The site on the NYN domain of human ZC3H12A, an endoribonuclease, poses a problem of mixed chemistry. Aromatic and aliphatic side chains lie among acidic and basic ones, spread over helices, strands and loops, and a helical minibinder of 86 residues has to accommodate both kinds. All structures and binding effects here are computed, so however plausible, they remain unmeasured predictions.

Target sequence: LRPVVIDGSNVAMSHGNKEVFSCRGILLAVNWFLERGHTDITVFVPSWRKEQPRPDVPITDQHILRELEKKKILVFTPSRRVGGKRVVCYDDRFIVKLAYESDGIVVSNDTYRDLQGERQEWKRFIEERLLMYSFVNDKFMPPDDPLGRHGPSLDN

Starting binder: MSKKEVMKEFMEEKIEELREAEDFEDEKEYAVIDFFLALALLKSEGGTRASILNRGRDEAEEFLEEVEEASQEELVELLESYLENN

Here is the predicted structure of the unmutated complex.
Amino acid sequence: LRPVVIDGSNVAMSHGNKEVFSCRGILLAVNWFLERGHTDITVFVPSWRKEQPRPDVPITDQHILRELEKKKILVFTPSRRVGGKRVVCYDDRFIVKLAYESDGIVVSNDTYRDLQGERQEWKRFIEERLLMYSFVNDKFMPPDDPLGRHGPSLDN
Amino acid sequence: MSKKEVMKEFMEEKIEELREAEDFEDEKEYAVIDFFLALALLKSEGGTRASILNRGRDEAEEFLEEVEEASQEELVELLESYLENN
């Protein structure tokens, strides 16, 4: 089975309907892969997500992040500051590069268009190894393609 | 591009970000941690990706304590040395 790299922010926001960072969504995705025998699962989440929640930046089930970190599944990515304010970093680069390095799968509904434009190797990799998904309530649902030609193969 | 070359290129990007940083203290932790995550993958001998990366983050935090007083230029030179030796 190929290594699985999960864009934690993408999954959490998708489960939270783009309104809430729902850590439960991350757990649902992780469990989907664990139940299918995947052992090399990495979730990336920015480290500022473990800080005290602000009212205007809602997050639910935040304790899940630390639990997954202790289980060696989740990795916090560093926070960047500009002028003392935390900014969104382009951690997308590390997510895609790790998956590329390990010949793995990227779980995200982000197509990483900017990264695709930087290098043909990343464009081809994303086209072949991006696993997009949907949530129906608490059910994590990656694509079902019986021919496998338009979604990534999870097998080596 | 080889798998090792991808990680080395990422490490080079982090060194350059530090070299060009306008507020070195704001960007120091970010760049060093990212550098050590890539270094951990480059040097990995076994284990899951997440376990390797978590160990790399721990090593980065120890390194940051050791270089707490390093100047911007001194830190860049140290990281360049790490890159050349791997």
């Amino acid at each position: 089975l190929r290594p699985v790299v999960i864009d934690g922010s993408n999954v959490a926001m998708s489960h939270g309907n783009k309104e809430v960072f729902s850590c439960r969504g991350i757990l649902l995705a992780v469990n989907w892969f664990l139940e299918r025998g995947h052992t090399d699962i990495t979730v990336f989440v920015p480290s500022w997500r473990k800080e005290q929640p602000r009212p205007d930046v809602p997050i639910t089930d935040q304790h899940i992040l630390r639990e997954l970190e202790k289980k060696k599944i989740l990795v916090f990515t560093p926070s960047r500051r500009v002028g003392g304010k935390r900014v969104v970093c382009y951690d997308d680069r590390f997510i895609v590069k790790l998956a590329y390095e390990s010949d793995g799968i990227v779980v995200s509904n982000d197509t990483y268009r900017d990264l695709q434009g930087e290098r043909q190797e990343w464009k081809r990799f994303i086209e072949e190894r991006l696993l997009m998904y949907s949530f129906v309530n608490d059910k994590f649902m990656p694509p079902d393609d019986p021919l496998g030609r338009h979604g990534p193969s999870l097998d080596n | 591009m080889s798998k090792k070359e991808v990680m080395k290129e990422f490490m080079e990007e982090k060194i350059e970000e530090l070299r060009e940083a306008e507020d070195f203290e704001d960007e120091k932790e970010y760049a060093v941690i990212d550098f050590f995550l890539a270094l951990a993958l480059l040097k990995s001998e076994g284990g899951t990706r997440a376990s390797i990366l978590n160990r790399g983050r721990d090593e980065a935090e120890e390194f940051l304590e050791e270089v707490e007083e390093a100047s911007q230029e001194e830190l860049v030179e140290l990281l360049e040395s790490y890159l050349e030796n791997n």

Every mutation is in the binder. Each mutant is built on and compared with the working design, the best one so far.

## Mutant 1

E13Q, D26S, D34G and L37E alter the first two helices. E13 pairs with target R93 and K97, while D26, D34 and L37 touch target R81, P78 and F94, respectively. The modelled interaction gets much weaker, and the starting design stays. Q13 trades its salt bridges for a hydrogen bond to target D91, S26 still touches R81, G34 loses contact and E37 only grazes the surface. Lost charge pairs, a flexible glycine in a helix and a carboxylate near F94 could all contribute.

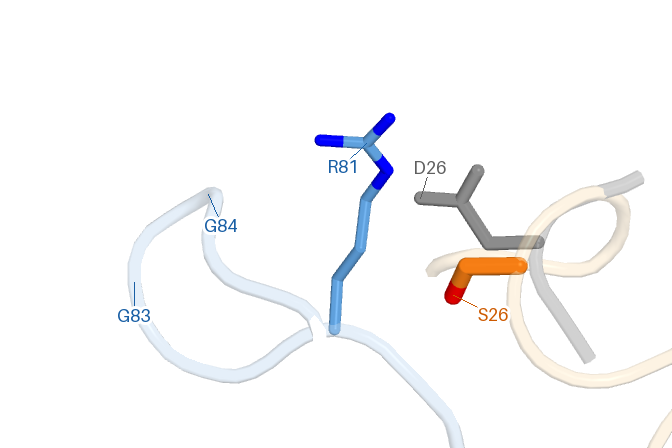
D26S beside target R81, G83 and G84, with the old side chain gray, the new one orange and target residues blue. Dashes in these pictures mark polar contacts in a single prediction; the text follows the consensus of the predictions, so the two can differ.

## Mutant 2

E27W removes a salt bridge to target R80, and N54I removes a hydrogen bond to the backbone of target L74. The pair is predicted to be neutral and is not kept. W27 lies against R80 and I54 against target K72, so packing may compensate for the polar contacts.

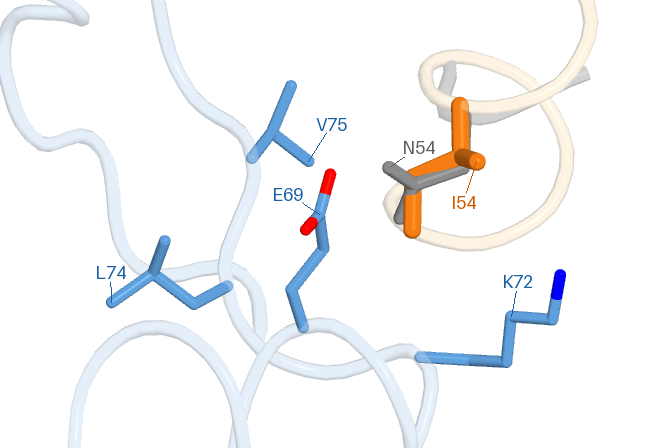
N54I with target E69, K72, L74 and V75.

## Mutant 3

This mutant combines K3R, R49Y and V67T. K3 touches target E101, R49 pairs with target D40 and rests on L98, and V67 has no steady partner. The predicted effect is strongly deleterious, so nothing carries forward. R3 gains a salt bridge to E101. Y49 loses the one to D40 but reaches target P3, E101 and S102, while binder M7 and R57 each lose a contact. These changes do not readily explain so large a drop.

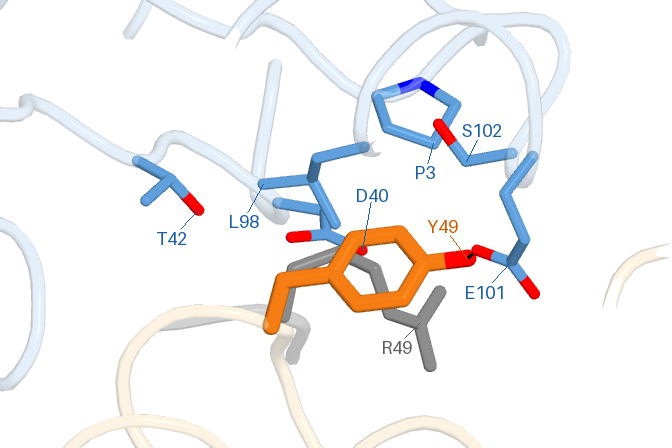
R49Y among target P3, D40, L98, E101 and S102.

## Mutant 4

Y30E and D34Y sit one turn apart on helix 2. Y30 lies along target P78, S79 and R80, and D34 touches P78 close to another acid, target D91. The modelled interaction gets stronger, and this becomes the working design. E30 retains P78 and R80, while Y34 spreads over target T77, P78, D91 and F94. Replacing a repelled charge with a broad ring is the likely gain, though the mutations are not tested separately.

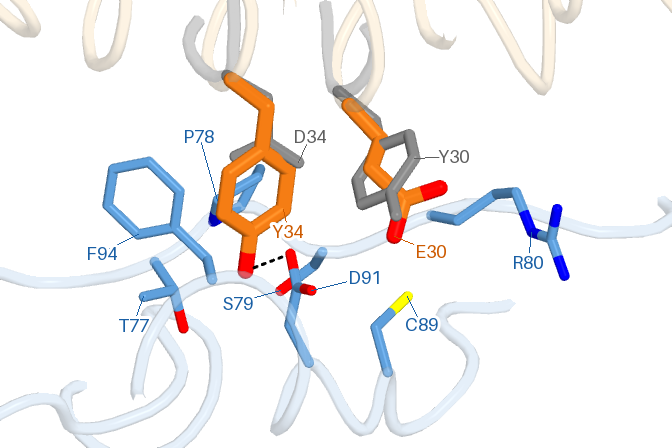
Y30E and D34Y against target T77, P78, R80, D91 and F94.

## Mutant 5

M1A, L37K, S51T and L53M come together. M1 contacts target Y100 and E121, L37 rests on F94, S51 grazes K72, and L53 nestles among F44, V75, F94 and L98. Predicted binding is far weaker, and the mutant is dropped. No reliable bound arrangement emerges, so new contacts cannot be assigned. A lysine charge on the hydrophobic patch is one plausible cause.

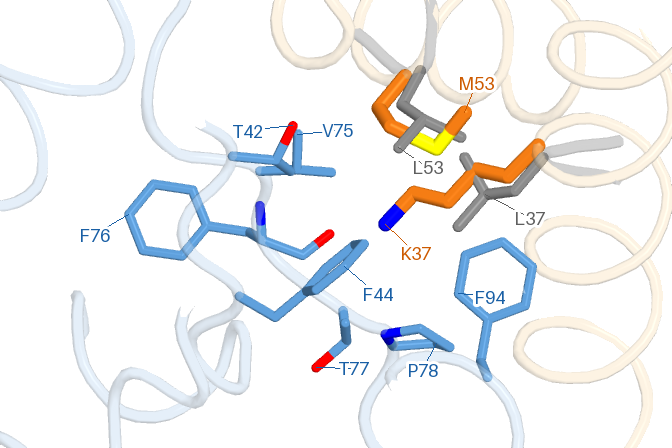
L53M and L37K, laid onto the earlier design's pose, near target F44, V75 and F94.

## Mutant 6

E9R reverses a charge paired with target R119. It comes with D26E, where the aspartate touches target R81 and G83, and R49Y, at the salt bridge to target D40. Together they are predicted to be deleterious and are discarded. R9 finds no steady partner, E26 makes only glancing contact, and Y49 packs without the charge pair. Binder M1 and V6 also lose contacts, suggesting that helix 1 sits less snugly.

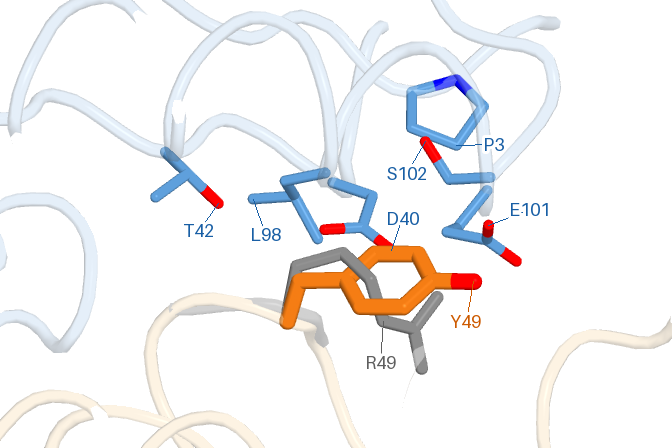
R49Y near target P3, D40, L98 and S102.

## Mutant 7

R49Y now accompanies N54Q, again replacing the partner of target D40, along with the asparagine bonded to target L74. The modelled interaction is essentially unchanged, as is the working design. Y49 keeps its backbone hydrogen bond to D40 and packs on target P3, L98 and S102. Q54 bonds to the backbones of target E69 and L74. Tyrosine thus seems tolerable at 49, unless Q54 masks a cost.

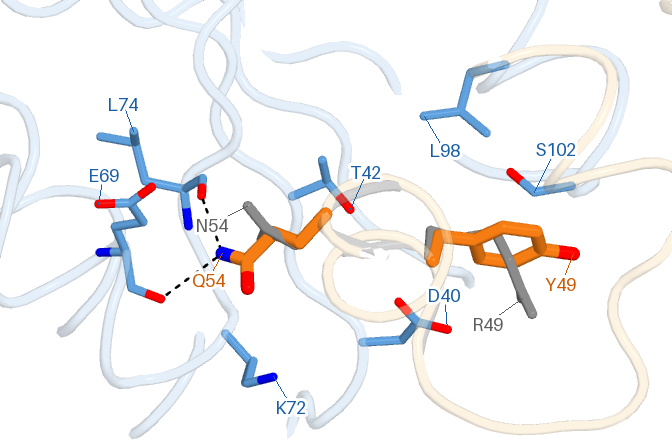
R49Y and N54Q with target D40, E69, K72, L74 and L98.

## Mutant 8

The mutations are K3R, K14M, E30Y and S51E. K3 touches target E101, K14 has no steady partner, E30 contacts target P78 and R80, and S51 grazes K72. This set is predicted to be beneficial and becomes the working design. R3 pairs with target D103, and E51 rests on K72. M14 and the restored Y30 both reach target Y90, as does binder F10. Enclosing that ring may help, as may new salt bridges from binder E9 and E17.

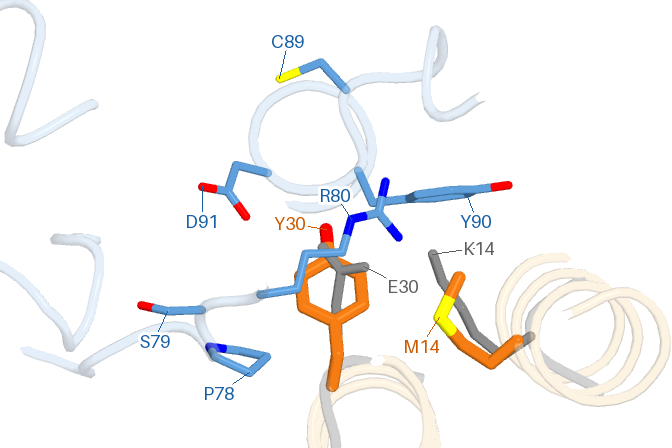
E30Y and K14M around target P78, S79, R80 and Y90.

## Mutant 9

R3E and E27Q replace the partners of target D103 and R80, while Y30R replaces the ring spanning target P78 to R80 and Y90. Binding weakens in the model, so the working design stands. E3 faces the like charge of target E101, Q27 loses contact, and R30 keeps only P78 and Y90. Poorer charge matching and reduced packing probably both count.

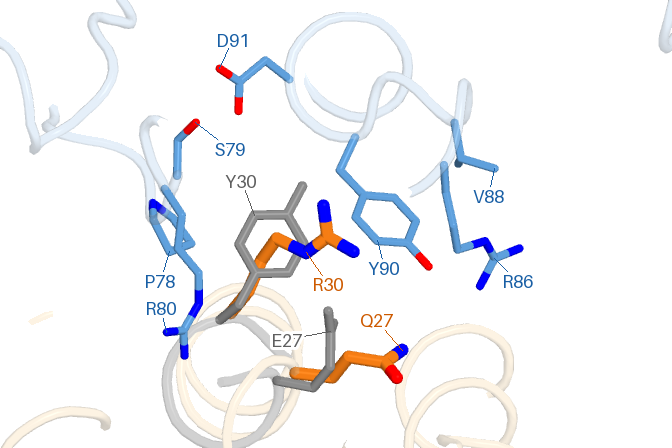
Y30R and E27Q near target P78, R80 and Y90.

## Mutant 10

D26E, Y34D and L37A all fall on helix 2. D26 touches target R81, L37 touches F94, and Y34 covers T77, P78, Y90 and F94 while hydrogen bonding to D91. The combination is predicted to be deleterious and is left behind. E26 pairs with target R80, D34 contacts C89 and the Y90 backbone, and A37 still reaches Y90 and F94. The smaller side chains at 34 and 37 likely cover this patch less well.

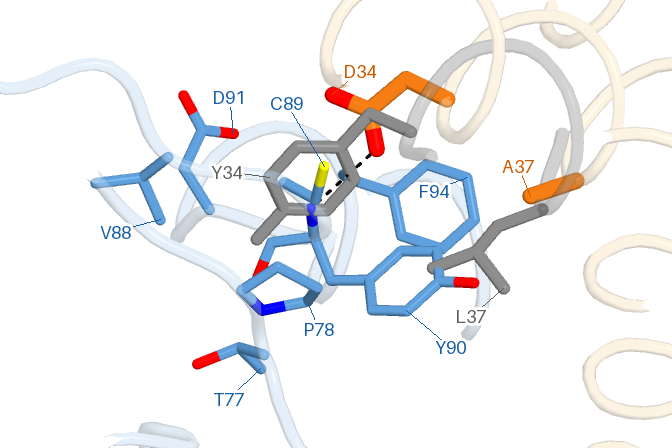
Y34D and L37A with target P78, C89, Y90, D91 and F94.

## Mutant 11

M1N, R3T and M14V change residues that contact target Y100 and E121, E101 and D103, and Y90, respectively. The prediction is neutral, and the mutant is not adopted. N1 loses contact, T3 touches only E101, and V14 still meets Y90. The binder's N-terminal contacts, including the D103 salt bridge, appear dispensable here.

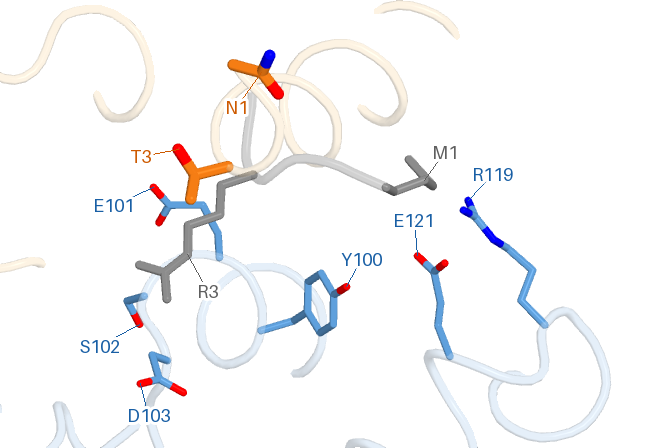
R3T and M1N near target Y100, E101, D103 and E121.

## Mutant 12

Y34L replaces the ring on the patch around target F94. A50M enlarges a residue that sits against target T42 and I73, with a backbone hydrogen bond to T42. The modelled interaction weakens sharply, and neither is kept. L34 touches only target P78. M50 adds target K72 and V75, but the backbone bonds from binder positions 49 and 50 disappear. Leucine probably covers too little, and methionine may push helix 3 away.

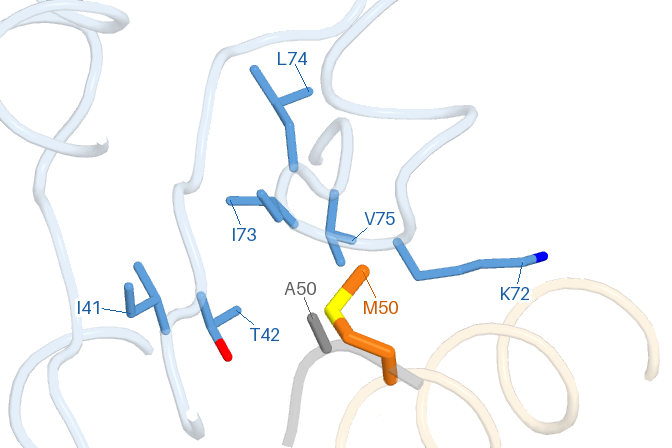
A50M among target T42, K72, I73 and V75.

## Mutant 13

E17Y, L41V and R57Y span all three helices. E17 contacts target R80 and Y90, L41 touches L98, and R57 engages F76 close to the positive target K50. A stronger modelled interaction makes this the working design. Y17 packs on target R86 and Y90 and hydrogen bonds to R86 through the backbone, while V41 touches L98 and E101. Y57 keeps the bond to the F76 backbone and adds V75. Added ring packing and relief of repulsion are plausible contributors.

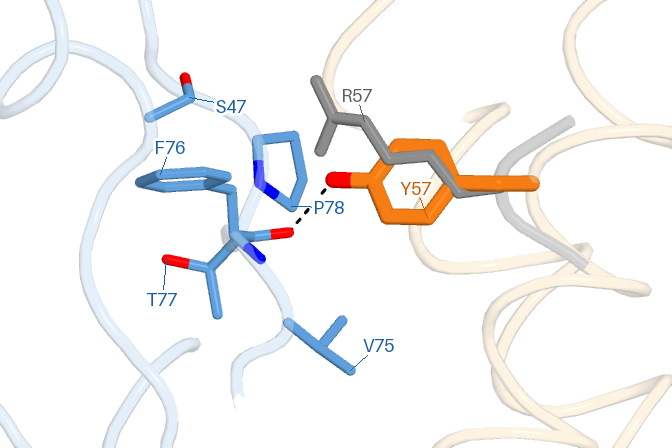
R57Y beside target V75, F76 and T77.

## Mutant 14

This mutant carries E9P, E20N, A38L and Y57Q. E9 pairs with target K97 and R119, E20 and A38 graze target R86 and F94, and Y57 lies on V75 and F76. The predicted effect is deleterious, and the set is rejected. P9 and N20 make no steady contact, L38 reaches F94, and Q57 keeps the hydrogen bond without the packing. Besides removing salt bridges, proline may distort helix 1.

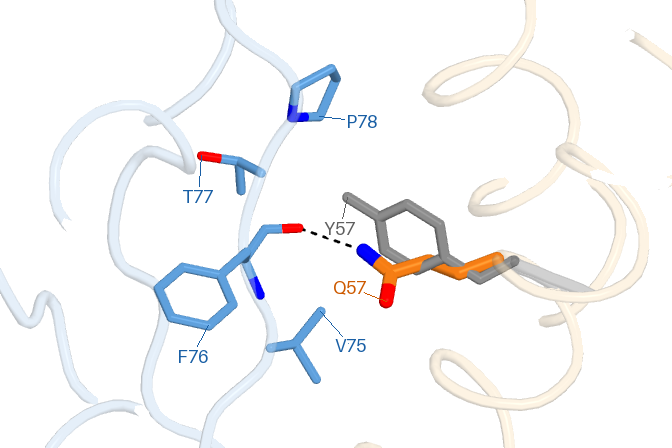
Y57Q beside target V75, F76 and T77.

## Mutant 15

M14L and Y17K change two residues resting on target Y90, with Y17 also holding R86. The third mutation, E29D, is at a position without steady contact. Modelled binding gets much weaker, so the working design remains. L14 and K17 both lose the target, although D29 engages target R80 and Y90. Binder E9 and E13 lose their pairing with target K97. A lysine in place of the ring, near target arginines, may displace helix 1.

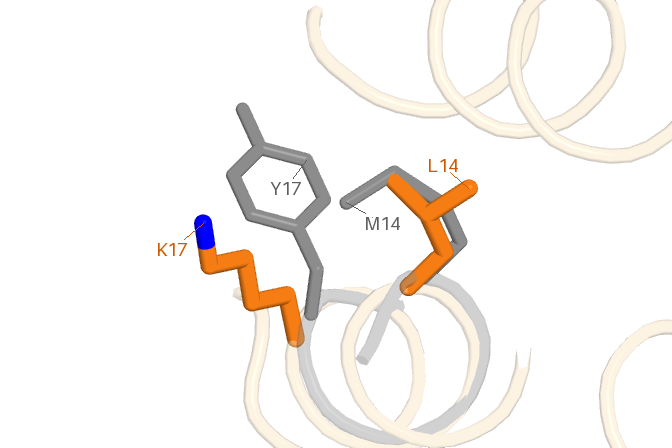
Y17K and M14L, with the old binder laid onto the new pose and no target residue close enough to draw.

## Mutant 16

M14L returns with L37M and T48H, at residues touching target Y90, F94 and D40, respectively. They are predicted to be neutral and are not carried forward. L14 and M37 keep those partners, while H48 turns to target K72. The backbone bonds from binder R49 and A50 vanish, perhaps offset by new helix 2 contacts. Leucine at 14 is therefore unlikely to explain the previous loss alone.

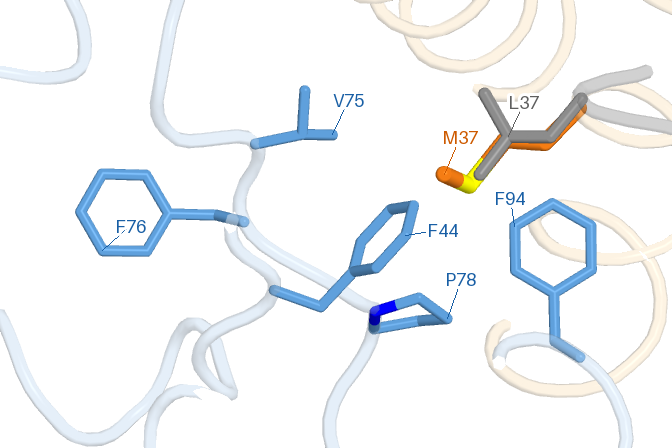
L37M near target F44, V75, P78 and F94.

## What the target wants

The best design is mutant 13, with a confidently modelled interface and predicted binding far stronger than at the start. It carries K3R, K14M, E17Y, D34Y, L41V, S51E and R57Y.

Final binder: MSRKEVMKEFMEEMIEYLREAEDFEDEKEYAVIYFFLALAVLKSEGGTRAEILNRGYDEAEEFLEEVEEASQEELVELLESYLENN

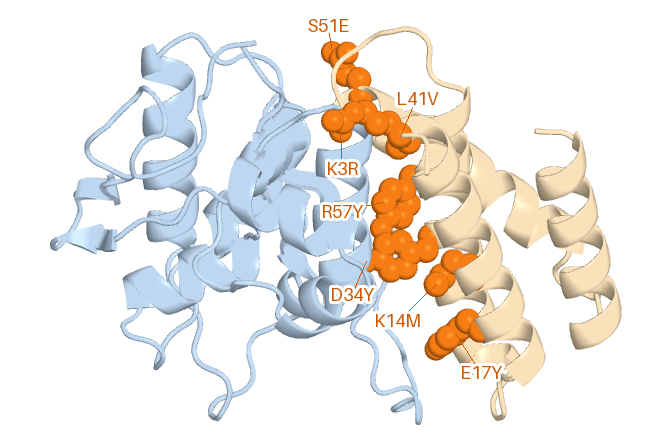
The final complex, with the target pale blue, the binder pale orange and side chains that differ from the start as orange spheres.

The predictions favor broad nonpolar coverage of target P78, Y90 and F94 and the neighbouring strand at V75 and F76, though every mutant combines changes and single credits remain inferences. Binder tyrosines at 17, 30, 34 and 57 supply much of it, with the most consistent support for Y34. Binder F10 and L53 complete the packing, together with methionine, leucine or valine at 14 and leucine or methionine at 37. At the edge, the models favor acids at binder 9 and 13 facing target R93, K97 and R119, and a small residue at 50 against target T42. Binder positions 1, 3, 27, 48, 49 and 54 look more forgiving.

The changes to avoid, judging by the weaker predictions, are a charge at binder 37, loss of the ring at 34, lysine at 17, an acid at 3 beside target E101, and proline or glycine within the contacting helices.